Q: What is the target, and where does the binder sit?

A: It is a BLUF domain-containing protein, possibly just one domain of it. The binder, a nanobody, lies against helices near the target's C-terminus and the adjoining strand and loops. All structures and binding effects here are computed estimates, untested by experiment.

Q: The target sequence is: MMFLGLTYISHSKRKLTEDMRMQLMRECQVRNAHNDVSGLLLYQEGYFLQYIEGQPDMIRMVFQRIMQDTRHENVELISEEVLMQRRFPLWTMFFRDYDFVYPHIRQDYAELTSLAKVIEALENEPNLQKTMFDFLKNTHDQDS

The starting nanobody is: EVQLVESGGGLVQAGGSLRLSCVASGIGAKLLIMAWYRQPPGNERDWVATIMSKLTDYADSVKGRFTVSRDNAKNTLYLQMNSLEPEDTATYYCWDQLRRIWGQGTLVTVSS

Folding the sequences together gives this model.
């Protein structure tokens, strides 16, 4: 079975509140479950990095809907890859919100364990790993 | 609760070398994306290096002289500092990017 993986960066039209980010995450999880899509979504300072994978026709349809979504602008496709296996078969959407402040909330072991598995899964995917690395390191200073 | 503890700082002559360590402790203390920062006396905290998996990146001022690495079995982040210059004098901090926590710092003094 052949899969399609897409990676893209986009901007929200405005900086989202924490509740709006959680609602977006829940919407993405439900939509991905219905469409047999797996992937990840990272958010920081109004920017999204998203990777989605699944059946090729479904992924193209989901991406076209993303391109038409008025909540996003400046959608830039970073990569499109044909895959023989999913990279994240167990996750409808792994979500990481870098605007969320962890120091006054106890750290979530389940989230950190899941992110460790994402990083391990990327060890054989140097382009996607590099894209994730650049996104994460470029946004941990007060720039954005 | 995860805590980061740096060690290995000290006084060294220009041209010398030091290796800093940062040990992560606590339940769930896995090293995922980690960085070194430094704060020269009287100045702001400056980025030095970041590591995630096998990927690394460095500030221009330390490229070729400093190497960040890690030992996942020991939950330890390292910074190998070679060819040290007086301008490298600073308190060095490790930073857990995902948990947004700092270590206590370790002082490095490079004498001319």
């Amino acid at each position: 079975m052949m899969f399609l993986g897409l990676t893209y960066i986009s901007h929200s039209k405005r900086k989202l509140t924490e509740d709006m980010r959680m609602q977006l995450m829940r919407e993405c999880q439900v939509r991905n479950a219905h469409n047999d899509v797996s992937g990840l979504l990272l958010y920081q300072e109004g920017y999204f990095l998203q990777y989605i994978e699944g059946q090729p026709d479904m992924i193209r349809m989901v991406f076209q809907r993303i391109m038409q979504d008025t909540r996003h602008e400046n959608v830039e496709l970073i990569s499109e890859e044909v895959l023989m296996q999913r990279r994240f078969p167990l996750w409808t959407m792994f979500f990481r919100d870098y605007d969320f402040v962890y120091p006054h909330i106890r750290q979530d072991y389940a989230e950190l364990t899941s992110l460790a598995k994402v990083i391990e899964a990327l060890e054989n995917e140097p382009n996607l790993q590099k894209t994730m690395f650049d996104f994460l390191k470029n946004t941990h200073d007060q720039d954005s | 609760e995860v805590q980061l503890v740096e060690s290995g700082g000290g006084l060294v002559q220009a041209g010398g070398s030091l290796r800093l360590s940062c040990v992560a402790s606590g339940i769930g203390a896995k090293l995922l994306i980690m960085a070194w920062y430094r704060q020269p006396p009287g100045n702001e905290r400056d980025w030095v290096a970041t590591i995630m998996s096998k990927l690394t990146d460095y500030a221009d001022s330390v490229k070729g002289r400093f190497t960040v690495s890690r030992d996942n079995a020991k939950n330890t982040l390292y910074l190998q500092m070679n060819s040290l210059e007086p301008e490298d004098t600073a308190t060095y901090y490790c930073w857990d990017q995902l948990r947004r926590i700092w270590g206590q710092g370790t002082l490095v003094t490079v004498s001319s």

How do they meet?

A: With residues numbered sequentially along each chain, rather than by an antibody scheme, the binder's CDR1 and CDR2 cover a hydrophobic patch that includes target Leu115, Ile119 and Phe133. CDR3 reaches toward target Tyr98, Gln107 and His140. Each variant carries substitutions in the binder and is compared with the parent sequence, the best design so far.

Q: What happens with S53R and L98F together?

A: The variant scores far below the parent sequence. In the parent, binder Ser53 hydrogen-bonds to target Gln129, and binder Leu98 rests against target Tyr98 and Leu115. Both replacements are bulkier and might crowd the interface, but the variant has no reliable placement, and their effects cannot be separated.

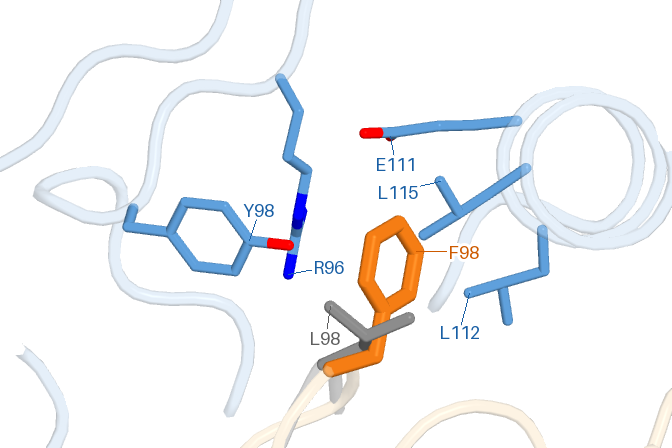
L98F overlaid on the parent's pose near target Tyr98 and Leu115, with the old side chain gray, the new one orange and target residues blue. Each close-up shows one of several predicted models, with close polar atoms joined by dashes; a bond that most other predictions lack is treated as absent in the text.

Q: What about L32S?

A: Predicted affinity decreases. Binder Leu32 spans target Leu112, Leu115, Ala116 and Ile119, whereas serine reaches only Ile119. The pose shifts, bringing binder Met52 against target Gln129. A small polar side chain probably leaves this hydrophobic surface poorly covered.

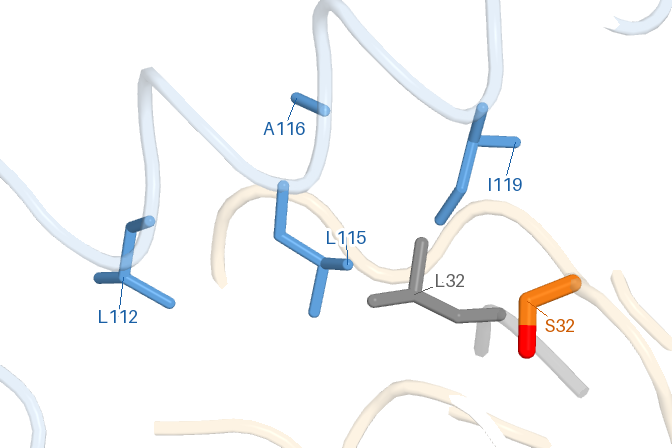
L32S with target Leu112, Leu115, Ala116 and Ile119.

Q: How does I27Y fare?

A: It scores about level with the parent sequence, which stays in place. Binder Ile27 has no consistent partner, while tyrosine leans against target Tyr109. That added aromatic contact brings no evident advantage.

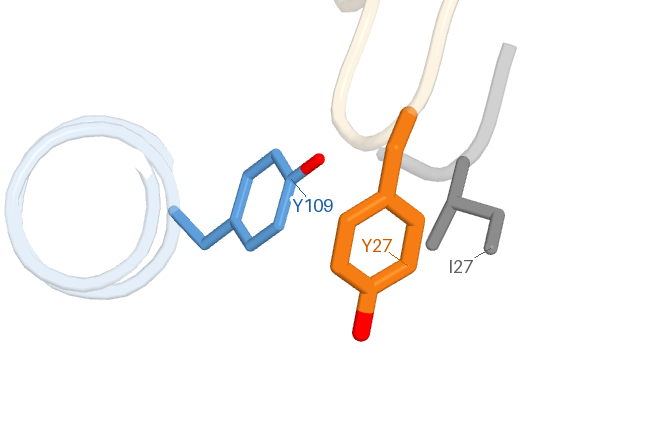
I27Y beside target Tyr109.

Q: And L32Q with L98S?

A: The predicted effect is strongly negative, and the docking becomes uncertain. Both binder leucines normally meet the helix carrying target Leu115. Making them polar plausibly strips away hydrophobic packing, in line with L32S.

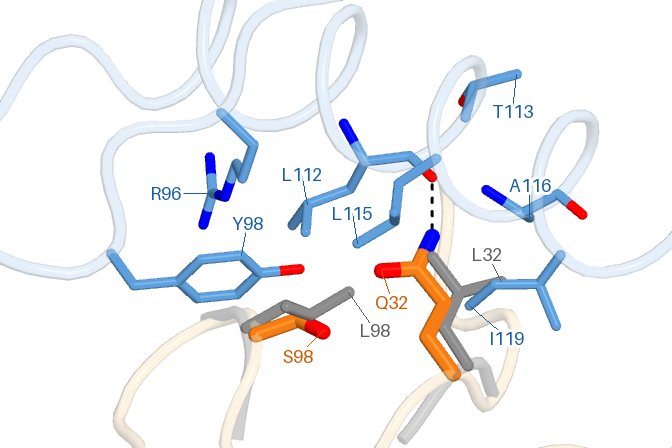
L32Q and L98S near target Tyr98, Leu112, Leu115 and Ile119.

Q: What does S53R do alongside L55H?

A: The pair is predicted to diminish binding sharply. Besides the bond from binder Ser53 to target Gln129, it puts at risk binder Leu55's contacts with target Gln129, Lys130 and Phe133. No dependable pose emerges. Arginine at 53 is common to this variant and the one with L98F, so it is suspect, though never tested alone.

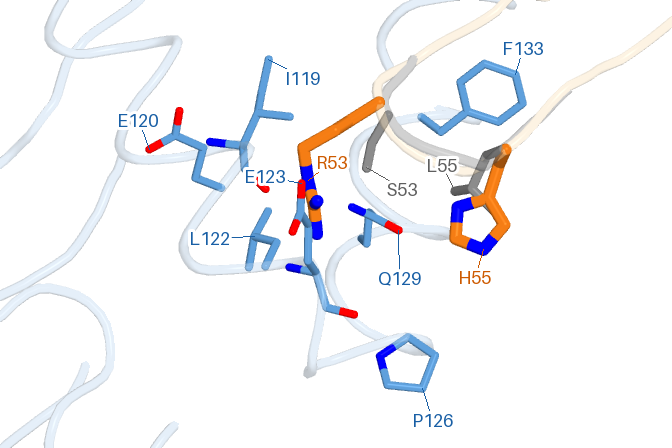
L55H and S53R overlaid on the parent's pose near target Glu123, Gln129 and Phe133.

Q: How do T50I and M52L compare with the parent?

A: Together they score below it. Like the threonine it replaces, binder Ile50 touches target Phe133, and it adds Lys137. Binder Leu52 keeps methionine's contacts with target Ile119 and Phe133 but loses Met132. Leucine's shorter reach may matter, although either substitution could be responsible.

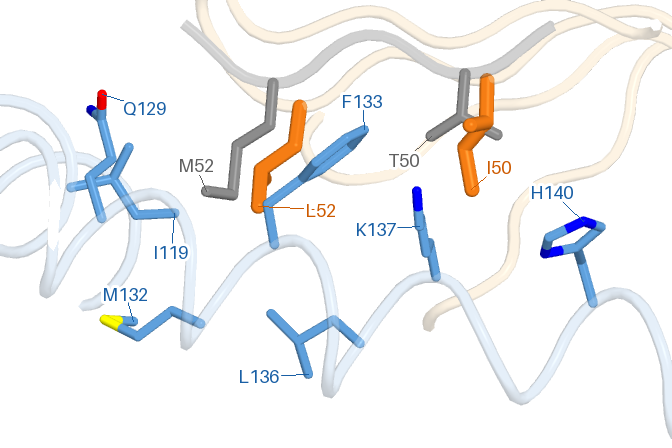
M52L and T50I with target Ile119, Met132, Phe133 and Lys137.

Q: What comes of D57V with R99M?

A: Predicted affinity decreases steeply. Binder Asp57 lies against target Phe133 and forms a salt bridge with Lys137, while binder Arg99 hydrogen-bonds to target Gln107 and touches Leu112. The nonpolar replacements cannot reproduce those polar interactions, a possible reason the variant cannot be placed with confidence.

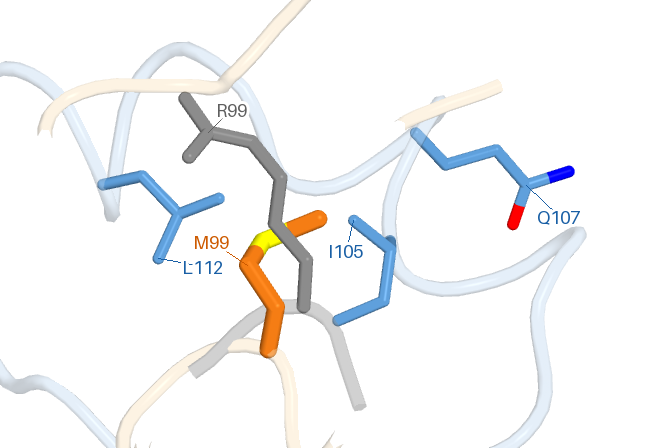
R99M near target Ile105, Gln107 and Leu112.

Q: And D57Y alone?

A: It scores far below the parent sequence. Tyrosine might seem a natural neighbor for target Phe133, but it is bulky and lacks the negative charge that pairs binder Asp57 with target Lys137. The pose is unreliable, so a need for that salt bridge is an inference.

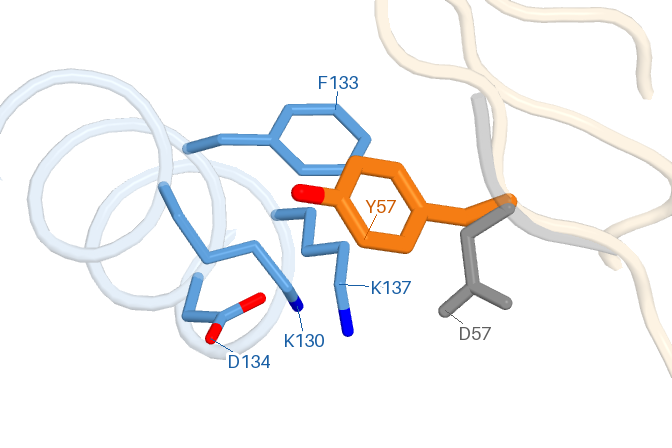
D57Y overlaid on the parent's pose near target Phe133 and Lys137.

Q: What is the effect of L98K?

A: The predicted effect is strongly negative, with no trustworthy pose. Lysine puts a charge where binder Leu98 meets target Tyr98 and Leu115, and burying it would probably be costly. With the phenylalanine and serine variants, this suggests a preference for a medium-sized aliphatic side chain, though only lysine is tested alone.

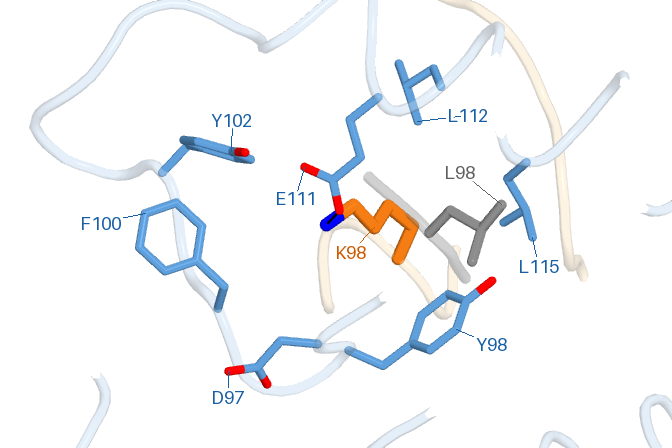
L98K near target Tyr98, Leu112 and Leu115.

Q: What about Q97E?

A: It is predicted to boost binding and becomes the parent sequence. Binder Gln97 rests against target His140, whereas glutamate engages target Arg96 through a salt bridge and a backbone hydrogen bond. Adding a complementary charge at nearly the same size likely explains the gain.

The neighbors adjust too. Binder Leu98 trades target Tyr98 for Phe94, binder Leu32 loses target Leu115, and binder Arg100 comes close to the like-charged target Arg96.

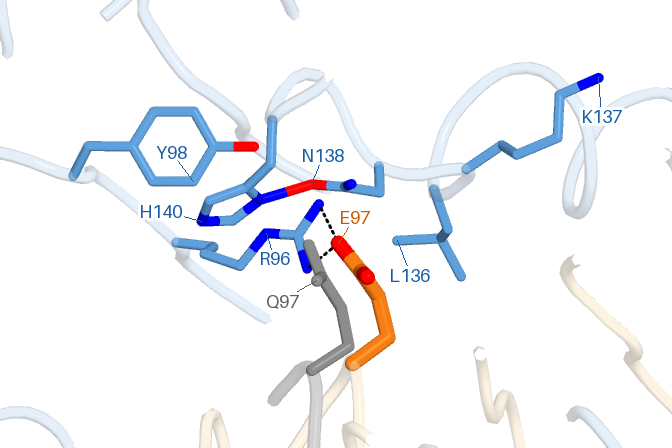
Q97E with target Arg96, Lys137 and His140.

Q: How does D57G with R100N fare?

A: Predicted affinity decreases greatly, and the binder's position is unresolved. Asparagine removes the positive charge of binder Arg100, which lies against target Arg96 and Tyr98. However, glycine removes binder Asp57's salt bridge to target Lys137, which could mask any relief from repulsion.

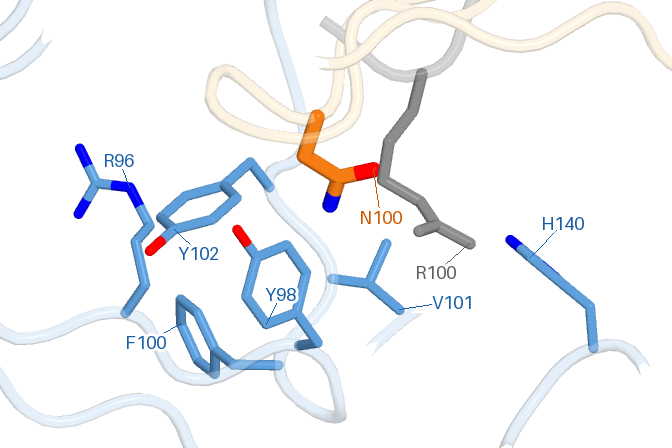
R100N near target Arg96, Tyr98 and Val101.

Q: And G28F with R100Y?

A: This variant scores above the parent sequence and replaces it. Binder Gly28 has no stable contact, but phenylalanine reaches target Tyr109. Binder Tyr100 keeps arginine's contacts with target Arg96 and Tyr98, adds Val101 and removes the like-charge pairing. Elsewhere, binder Ile27 meets target Tyr109, binder Ser53 hydrogen-bonds to target Glu123, and binder Leu98 loses a contact with target Leu112. Extra aromatic packing and reduced repulsion are both plausible causes, and neither substitution can be credited alone.

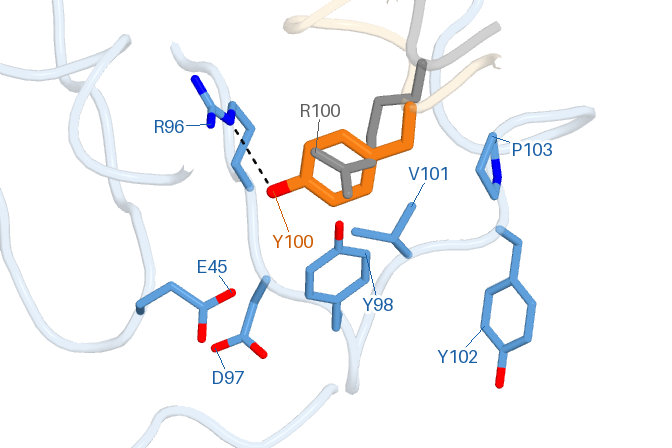
R100Y with target Arg96, Tyr98 and Val101.

Q: What happens with D57S and Y100K?

A: They are predicted to diminish binding severely, and no clear pose is found. Serine cannot form binder Asp57's salt bridge to target Lys137. Lysine gives up binder Tyr100's ring contacts with target Arg96, Tyr98 and Val101, and may restore repulsion from Arg96.

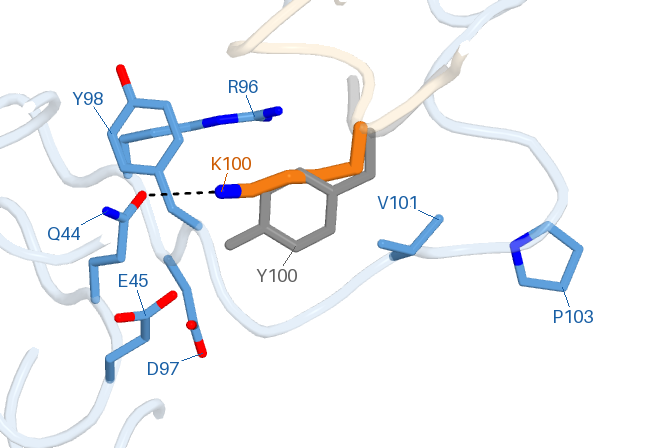
Y100K, from the variant with D57S, near target Arg96, Tyr98 and Val101.

Q: What if Y100K is paired with D57Q?

A: The predicted effect is again strongly negative, with uncertain docking. Glutamine can hydrogen-bond but offers target Lys137 no opposite charge. Since both variants share binder Lys100, they cannot show how much of the loss belongs to position 57.

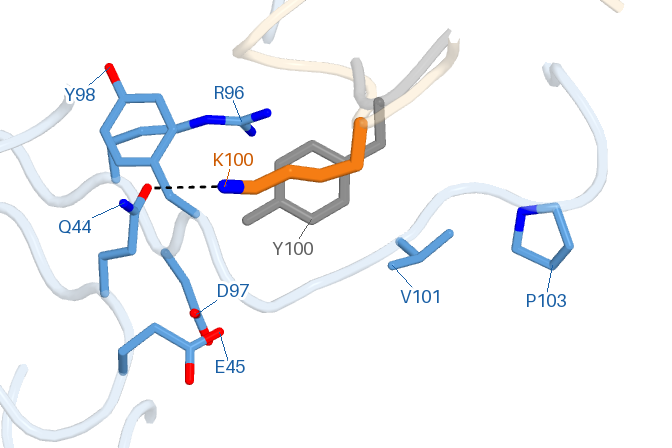
Y100K, from the variant with D57Q, near target Glu45, Arg96 and Tyr98.

Q: How about I33L with D57I?

A: The variant scores far below the parent sequence and has no convincing placement. Binder Ile33 sits against target Phe133 and Leu136, and leucine preserves its hydrophobic character with different branching. Isoleucine at 57 removes the charge facing target Lys137, which seems the likelier cause, though I33L is not tested separately.

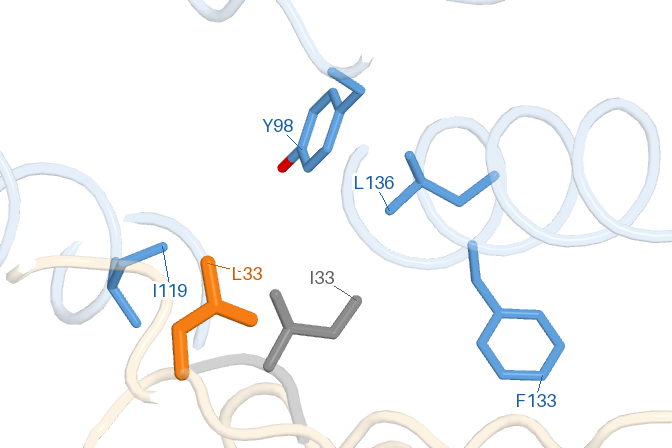
I33L near target Ile119, Phe133 and Leu136.

Q: What do K54T and L55I do?

A: Predicted affinity increases, and the variant becomes the parent sequence. Binder Lys54 has no lasting contact, and threonine only grazes target Glu123 and Gln129. Binder Ile55 meets the same target residues as leucine: Gln129, Lys130 and Phe133. Binder Tyr37 loses a contact with target His140, and binder Tyr100 loses target Val101. These contacts do not explain the improvement.

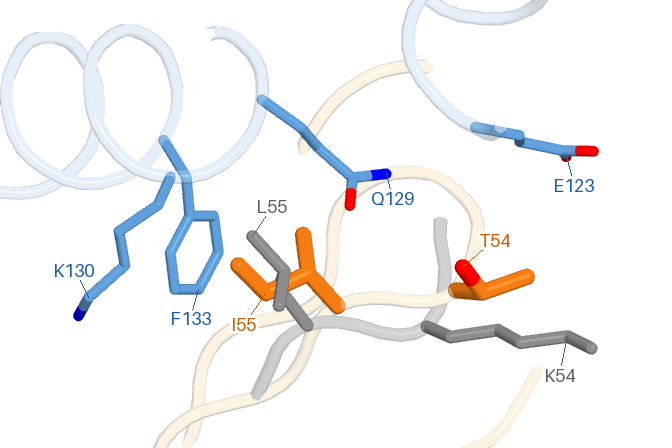
L55I and K54T with target Glu123, Gln129, Lys130 and Phe133.

Q: And T50I by itself?

A: It is predicted to diminish binding greatly, leaving the pose in doubt. Binder Thr50 now touches target Phe133 and Lys137, and isoleucine replaces its hydroxyl with extra hydrocarbon. A small polar residue may fit better here. The earlier variant with T50I and M52L also loses ground, but less, and keeps a pose, so the cost seems to depend on the surrounding sequence.

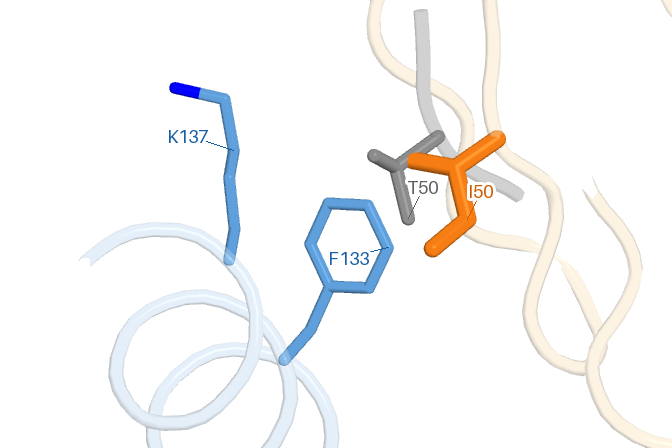
T50I beside target Phe133 and Lys137.

Q: Which design is best overall?

A: The one carrying G28F, K54T, L55I, Q97E and R100Y. It scores far above the starting nanobody, and its predicted interface is moderately confident.

Its sequence is: EVQLVESGGGLVQAGGSLRLSCVASGIFAKLLIMAWYRQPPGNERDWVATIMSTITDYADSVKGRFTVSRDNAKNTLYLQMNSLEPEDTATYYCWDELRYIWGQGTLVTVSS

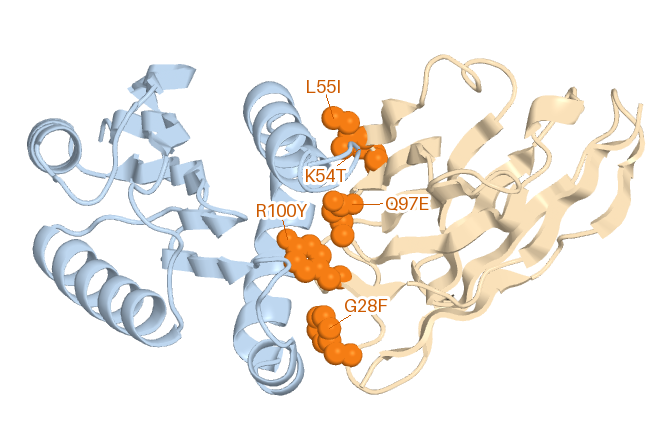
The whole final complex, with the target pale blue, the binder pale orange and side chains that differ from the start as orange spheres.

Q: What does this target want from a binder?

A: The predictions favor a hydrophobic core bordered by acidic residues that meet the target's positive charges. In the final model, binder Leu32 covers target Ala116 and Ile119, and binder Leu98 meets target Phe94, Leu115 and Leu136. Binder Ile33, Thr50, Met52 and Ile55 gather around target Phe133.

At the borders, binder Asp57 pairs with target Lys137, and binder Glu97 with target Arg96. Every variant lacking Asp57 scores far below its parent, although most carry another substitution. Binder Ser53 hydrogen-bonds to target Glu123. Aromatic rings are favored as a pair at binder positions 28 and 100: Phe28 lies against target Tyr109, Leu112 and Thr113, while Tyr100 hydrogen-bonds to target Arg96 and touches Tyr98 and His140.

The predictions argue against a small polar residue at binder position 32, a positive charge at 98, isoleucine at 50 and losing the acid at 57. Arginine at 53 and lysine at 100 also look unfavorable, though that evidence comes only from paired substitutions.